# Nanobody edits at the surface of a Pseudomonas tetratricopeptide repeat protein

The target is a tetratricopeptide repeat protein from Pseudomonas, or possibly one domain of it. The site is largely helical, with aromatic and aliphatic side chains alongside charged ones.

Target sequence: MACYPVDADIAAYNDLGFYFAEGGEQHLWAMQIYEKLLDLAPGRIPLQLNVADSLWALGQHDDAKSHYAIYRDAMLTKAPANRIPDRVQLRLK

Starting nanobody (VHH, 122 residues): DVQLVESGGGSVQAGGSLRLSCAASGRTSSIDIMAWFRQAPGKEREFVVAIKWSTGETSYADSVKGRFTISVDNAKDTVYLQMNSLKPEDTAVYYCAAVLDDRPLGRLASYWGLGTQVTVSS

Backbone model:
Amino acid sequence: MACYPVDADIAAYNDLGFYFAEGGEQHLWAMQIYEKLLDLAPGRIPLQLNVADSLWALGQHDDAKSHYAIYRDAMLTKAPANRIPDRVQLRLK
Amino acid sequence: DVQLVESGGGSVQAGGSLRLSCAASGRTSSIDIMAWFRQAPGKEREFVVAIKWSTGETSYADSVKGRFTISVDNAKDTVYLQMNSLKPEDTAVYYCAAVLDDRPLGRLASYWGLGTQVTVSS
Repeated sequence: MACYPVDADIAAYNDLGFYFAEGGEQHLWAMQIYEKLLDLAPGRIPLQLNVADSLWALGQHDDAKSHYAIYRDAMLTKAPANRIPDRVQLRLK
Repeated sequence: DVQLVESGGGSVQAGGSLRLSCAASGRTSSIDIMAWFRQAPGKEREFVVAIKWSTGETSYADSVKGRFTISVDNAKDTVYLQMNSLKPEDTAVYYCAAVLDDRPLGRLASYWGLGTQVTVSS
């Protein structure tokens, strides 16, 4: 059995998705990358925000809200609420 | 693992053409997406084009649509970027990236080449 990639590989994969989304507005392609990560590492907090942002940009607001909520809840257990981007609260309304 | 080697960069006058190559070697059967990104001095790395390896589906940045074309030679595990009607703002280091999907073996990985310089002078 091949070794499973560690956190560094998953983070690099997530960053590549982010380059598609934010560096090129390629949200459909970014989601293809993020969906693979959700299969293997659904608990990655930065991934949930990235997924939510791309779903929002694609007009899939209800799905985006589900991921924003996951992100917000995870961040509230780890950090003060003021470290959560303003768009998260605005879009959850 | 997959290794990516870019080639074909160089200097050209505005309006000219260049063809970049990205040769993939190693465990290439796991490649899902190949992409080109570019980075000009002092700027963030930006998306140029991507192609889905298995289907040939493509997406281009608006700034290159109609001028750049990506293609694949499956026999050589190589992608090409044909760049026509080049402009000075296309000047950058062009990076090839590969997105691998080997989830049956519990693996996701991505690789970058070292880049190839493209310089377009007016």

The structures and binding effects described here, however plausible, are computed rather than measured. Residues are numbered sequentially along each chain, not by an antibody scheme.

Initially, the binder's framework covers target L16, Y19 and F20, and its CDR2 gathers around target W29. CDR3 lies against target Y13 and the helix carrying K36 and L40.

## Trial 1. S110E

S110E replaces a CDR3 serine that rests against target Y13. With this swap, the design ends up a weaker binder in the prediction and is set aside. The glutamate reaches target A12 and L16 but sits near target D15, and binder L100 loses its backbone hydrogen bond to target Y13. Charge repulsion and the lost bond probably outweigh the added contact.

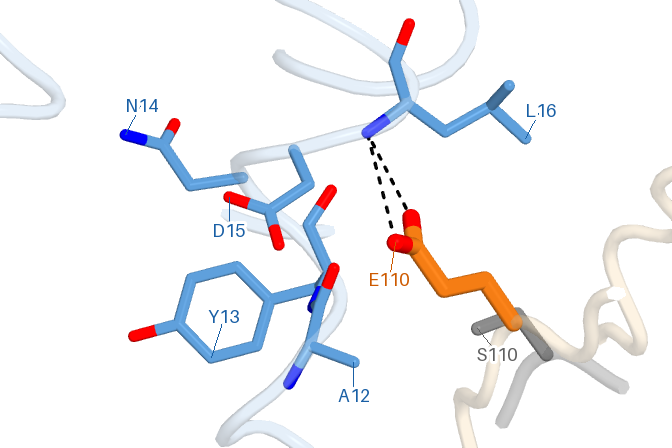
S110E near target A12, Y13, D15 and L16, with the old side chain gray, the new one orange and target residues blue. The close-ups each come from a single predicted structure, whose polar contacts are dashed; the discussion ignores those that don't recur across predictions.

## Trial 2. L108G

L108G removes a CDR3 side chain nestled among target Y13, K36, L37 and L40. There is reason to expect much weaker binding. The variant has no reliable bound pose, which suggests that the leucine is a hydrophobic anchor.

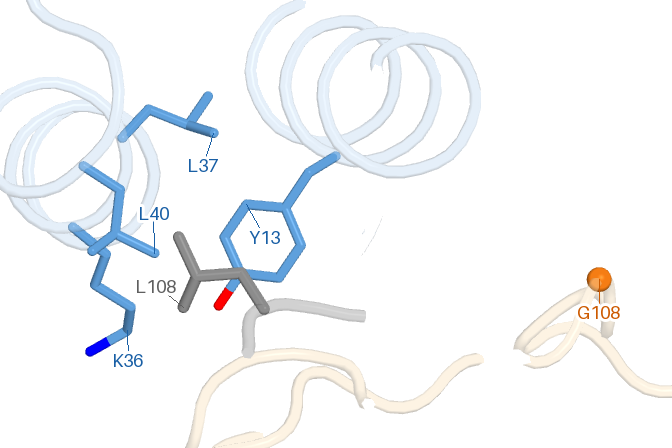
L108G laid onto the earlier pose, with target Y13, K36, L37 and L40.

## Trial 3. R107N and S110F

Both edits fall in CDR3, where R107 grazes target P5 and L40, and S110 contacts target Y13. As a result of the pair, predicted affinity drops sharply. The complex cannot be modelled with confidence, and neither edit can be blamed alone.

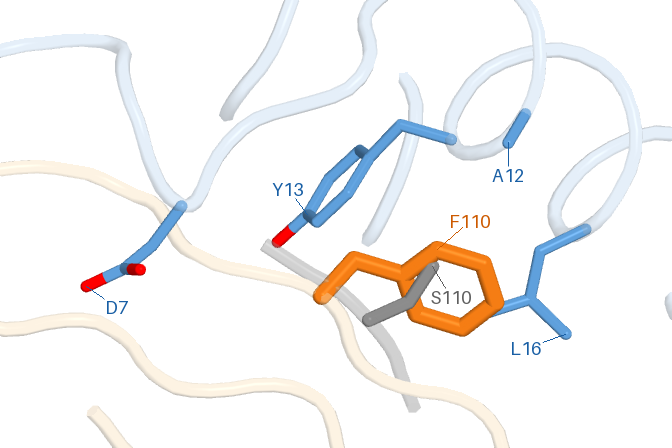
S110F with target D7, A12, Y13 and L16.

## Trial 4. K52I and G106V

K52I replaces a CDR2 lysine that lies on target W29 and hydrogen-bonds to Q32, near the like charge of K36. G106V changes a CDR3 glycine that skims target Y4, P5 and L40. Together they greatly weaken the modelled interaction. No dependable pose emerges. Loss of the hydrogen bond or of glycine's flexibility could be responsible.

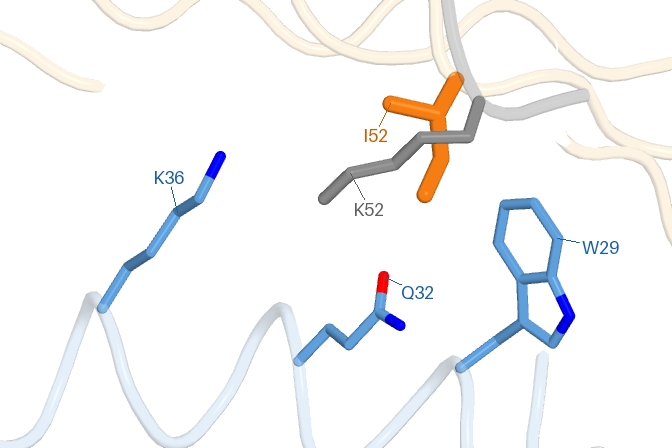
K52I with target W29, Q32 and K36.

## Trial 5. L105Q

L105Q alters a CDR3 residue with no lasting target contact. The edit appears about neutral for predicted binding and is not kept. The glutamine also makes no stable contact, which probably explains the tolerance.

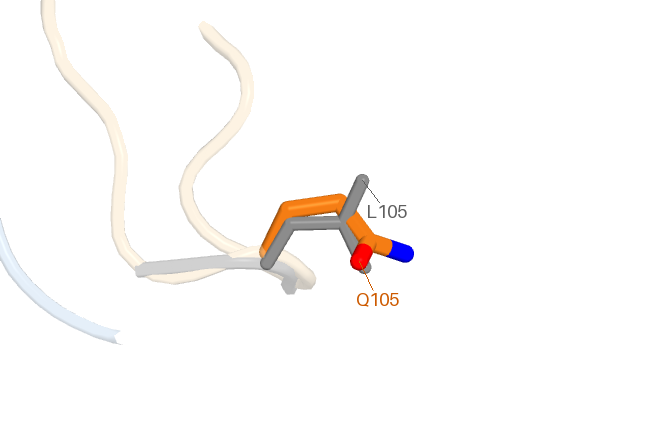
L105Q, with no target residue close enough to draw.

## Trial 6. R103G

R103G removes a CDR3 arginine that forms a salt bridge with target D39 and leans on K36 and L40. Computed binding is much worse, and the binder's placement becomes uncertain. The salt bridge and packing likely outweigh any repulsion from target K36, though glycine may also loosen the loop.

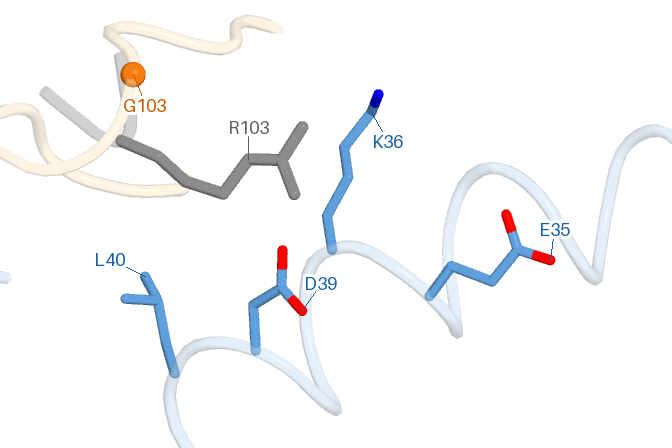
R103G laid onto the earlier pose, with target E35, K36, D39 and L40.

## Trial 7. L108T

L108T puts threonine in place of the binder leucine that meets target Y13, K36, L37 and L40. The swap yields a far weaker predicted binder, so the starting sequence remains the best design so far. As with glycine, no trustworthy pose is found. Both results point to a need for a sizeable nonpolar side chain.

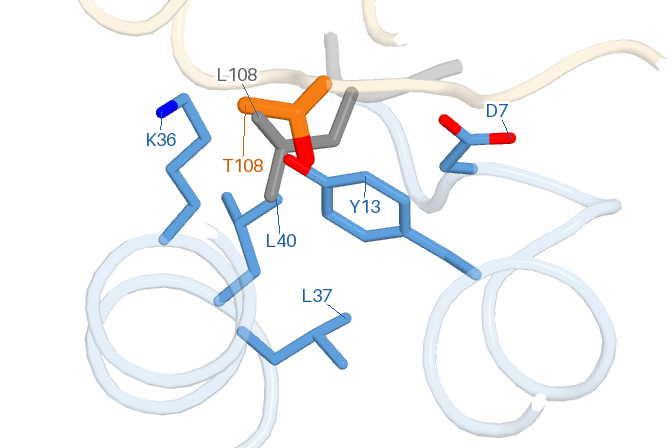
L108T with target Y13, K36, L37 and L40.

## Trial 8. A109S

A109S adds a hydroxyl to a CDR3 residue that only brushes target Y13. Binding is expected to be stronger, and this variant becomes the best design so far. The serine's contact is just as marginal, and binder D101 loses its salt bridge to target K36, so the contacts do not explain the gain.

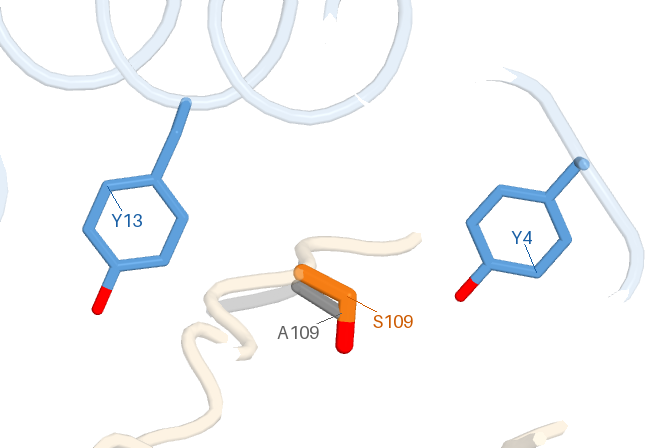
A109S with target Y4 and Y13.

## Trial 9. K52R

K52R keeps the positive charge of the binder residue that contacts target W29 and Q32. Predicted affinity roughly holds, and the edit is not adopted. Arginine reproduces the lysine's packing and hydrogen bond, probably making the two interchangeable. Binder I33 now meets target I33 and binder D101 regains its salt bridge, without evident benefit.

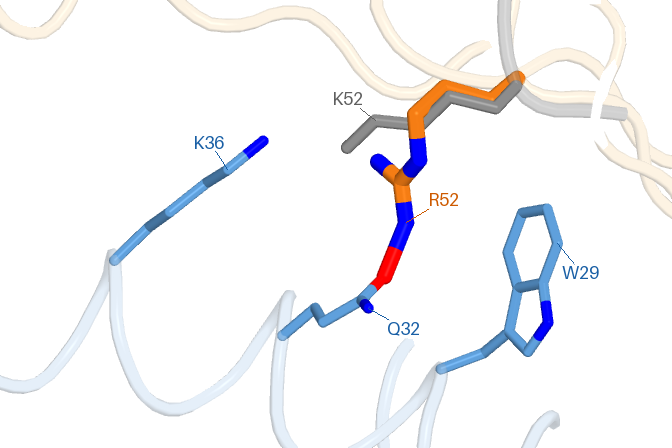
K52R with target W29, Q32 and K36.

## Trial 10. I33W and L100F

I33W enlarges a CDR1 residue resting on target W29, while L100F changes a CDR3 residue with a backbone hydrogen bond to target Y13. The pair substantially weakens the computed interaction. Binder W33 contacts target W29 and I33, but F100 loses the hydrogen bond. Binder F47, K52 and W112 lose contacts with target G23, W29 and L16, respectively. The added bulk may unsettle how the binder sits.

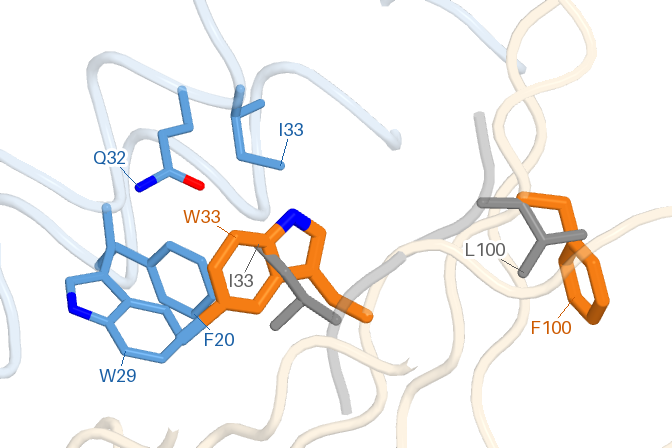
I33W and L100F with target F20, W29, Q32 and I33.

## Trial 11. K52I and D101Q

K52I replaces the binder lysine beside target W29 and Q32, and D101Q neutralizes a CDR3 aspartate lying against target K36. This amounts to a large loss in predicted binding, with no credible pose. Both variants containing K52I fare badly, which casts suspicion on that edit, although it is never tested alone.

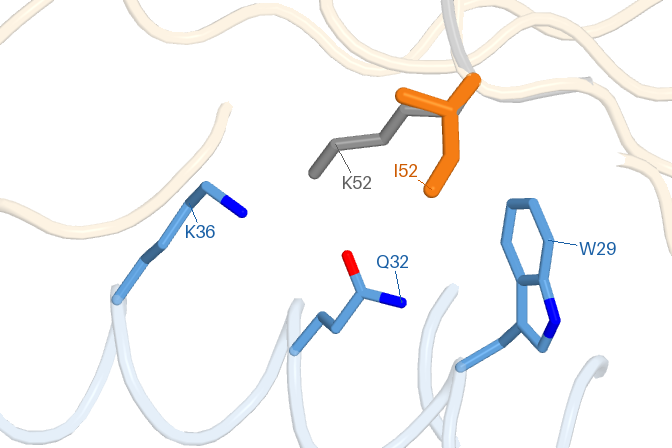
K52I laid onto the earlier pose, with target W29, Q32 and K36.

## Trial 12. S59N and S110N

Two binder serines become asparagine. S59 hydrogen-bonds to target Q26 and touches W29, while S110 now only skirts target A12, Y13 and L16. Modelled binding worsens greatly. N59 keeps its contacts, and N110 presses on target A12 and L16 and bonds to the Y13 backbone. However, binder R45, F47 and K52 lose contacts, so local gains may come at the expense of the wider fit.

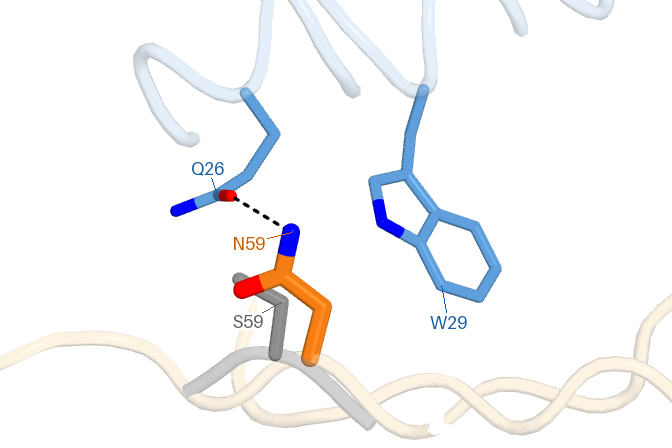
S59N with target Q26 and W29.

## Trial 13. V99L

V99L lengthens a CDR3 side chain set among target Y13, L16 and I33. With leucine swapped in, the binder is predicted to be stronger, and V99L joins A109S in the best design so far. Leucine meets the same residues and plausibly fills the hydrophobic space more fully. Binder D101 recovers its salt bridge to target K36, while binder F47 loses its backbone bond to target G23.

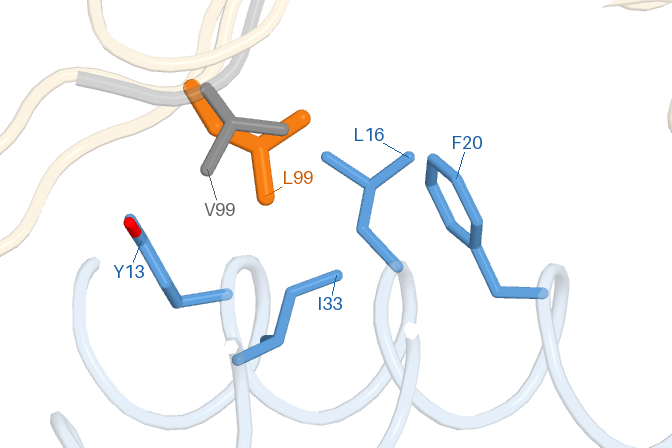
V99L with target Y13, L16, F20 and I33.

## Trial 14. T58A and L99F

T58A trims a CDR2 residue at the edge of target W29, and L99F enlarges the binder leucine against target Y13, L16 and I33. Much weaker binding is expected. The pose shifts: F99 trades target I33 for A12, and binder F37 and F47 both leave target F20. The ring may be too bulky here, though T58A could contribute.

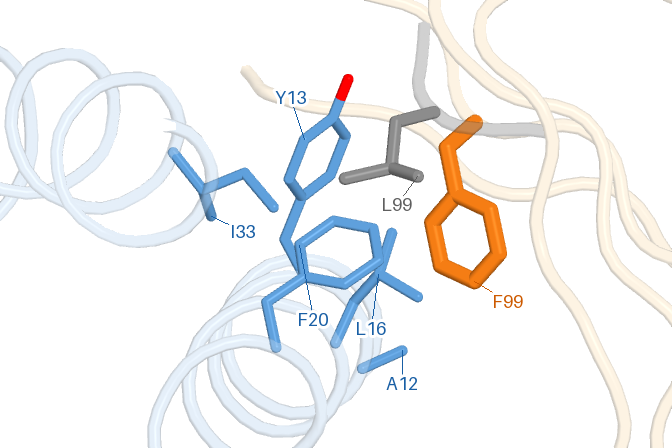
L99F with target A12, Y13, L16, F20 and I33.

## Trial 15. P104E and S110N

In CDR3, P104E replaces a proline with no persistent target contact, and S110N replaces the serine that grazes target A12, Y13 and L16. Computed affinity falls steeply as a result. E104 makes no lasting contact, while N110 settles against target A12 and L16. Lost proline rigidity may matter, but every variant with a larger residue at binder position 110 also does worse.

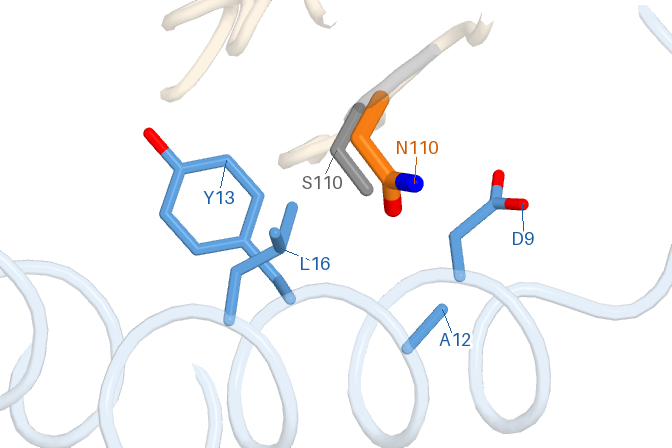
S110N with target D9, A12, Y13 and L16.

## Trial 16. D32W and L100F

D32W replaces a CDR1 aspartate salt-bridged to target K36, and L100F changes the CDR3 leucine with a backbone bond to target Y13. The pair strengthens the predicted interaction, and both edits are kept. W32 spreads across target Y13, Q32, I33 and K36, F100 retains the backbone bond, and binder F47 regains its bond to target G23. Broad tryptophan packing plausibly repays the lost salt bridge, although neither edit is tested alone.

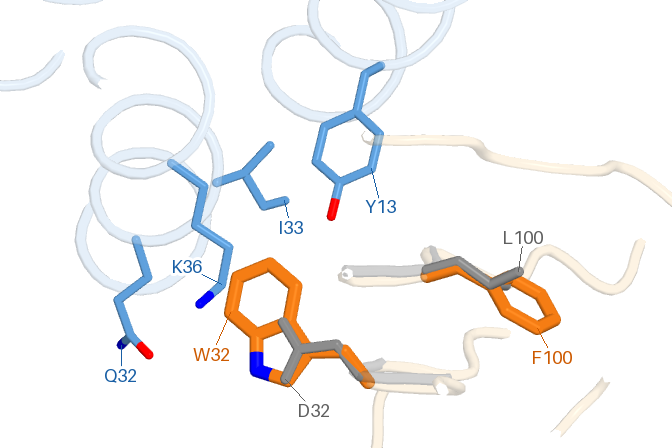
D32W and L100F with target Y13, Q32, I33 and K36.

## Final design and target preferences

The best design overall carries D32W, V99L, L100F and A109S. It has a confidently modelled interface and is predicted to bind far better than the start.

Final sequence: DVQLVESGGGSVQAGGSLRLSCAASGRTSSIWIMAWFRQAPGKEREFVVAIKWSTGETSYADSVKGRFTISVDNAKDTVYLQMNSLKPEDTAVYYCAALFDDRPLGRLSSYWGLGTQVTVSS

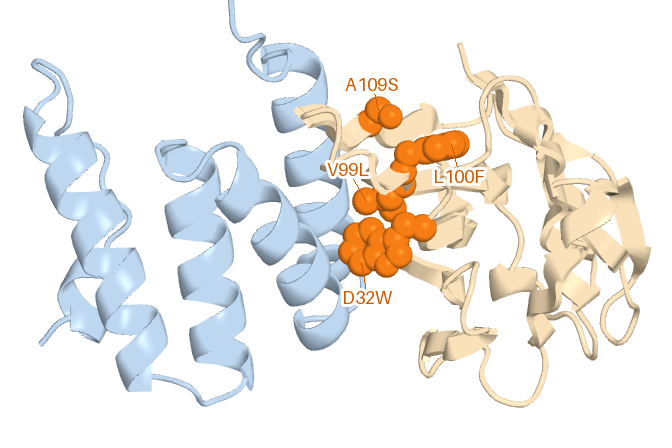
The final complex, with the target pale blue, the binder pale orange and the changed side chains as orange spheres.

The predictions favor well-fitted hydrophobic packing around target Y13: leucine at binder positions 99 and 108, and tryptophan at 32 together with phenylalanine at 100. They also favor arginine at 103 opposite target D39, lysine or arginine at 52 beside target W29 and Q32, and serine at 109 and 110. The binder's framework aromatics F37, F47 and W112, never edited, cover the patch around target L16, Y19 and F20.

The predictions argue against shrinking binder L108, stripping R103 or placing glutamate at 110. On the less direct evidence of paired edits, they also disfavor tryptophan at 33, isoleucine at 52, phenylalanine at 99 and other larger residues at 110. Extra contact at one position appears useful only when the rest of the interface stays largely in place.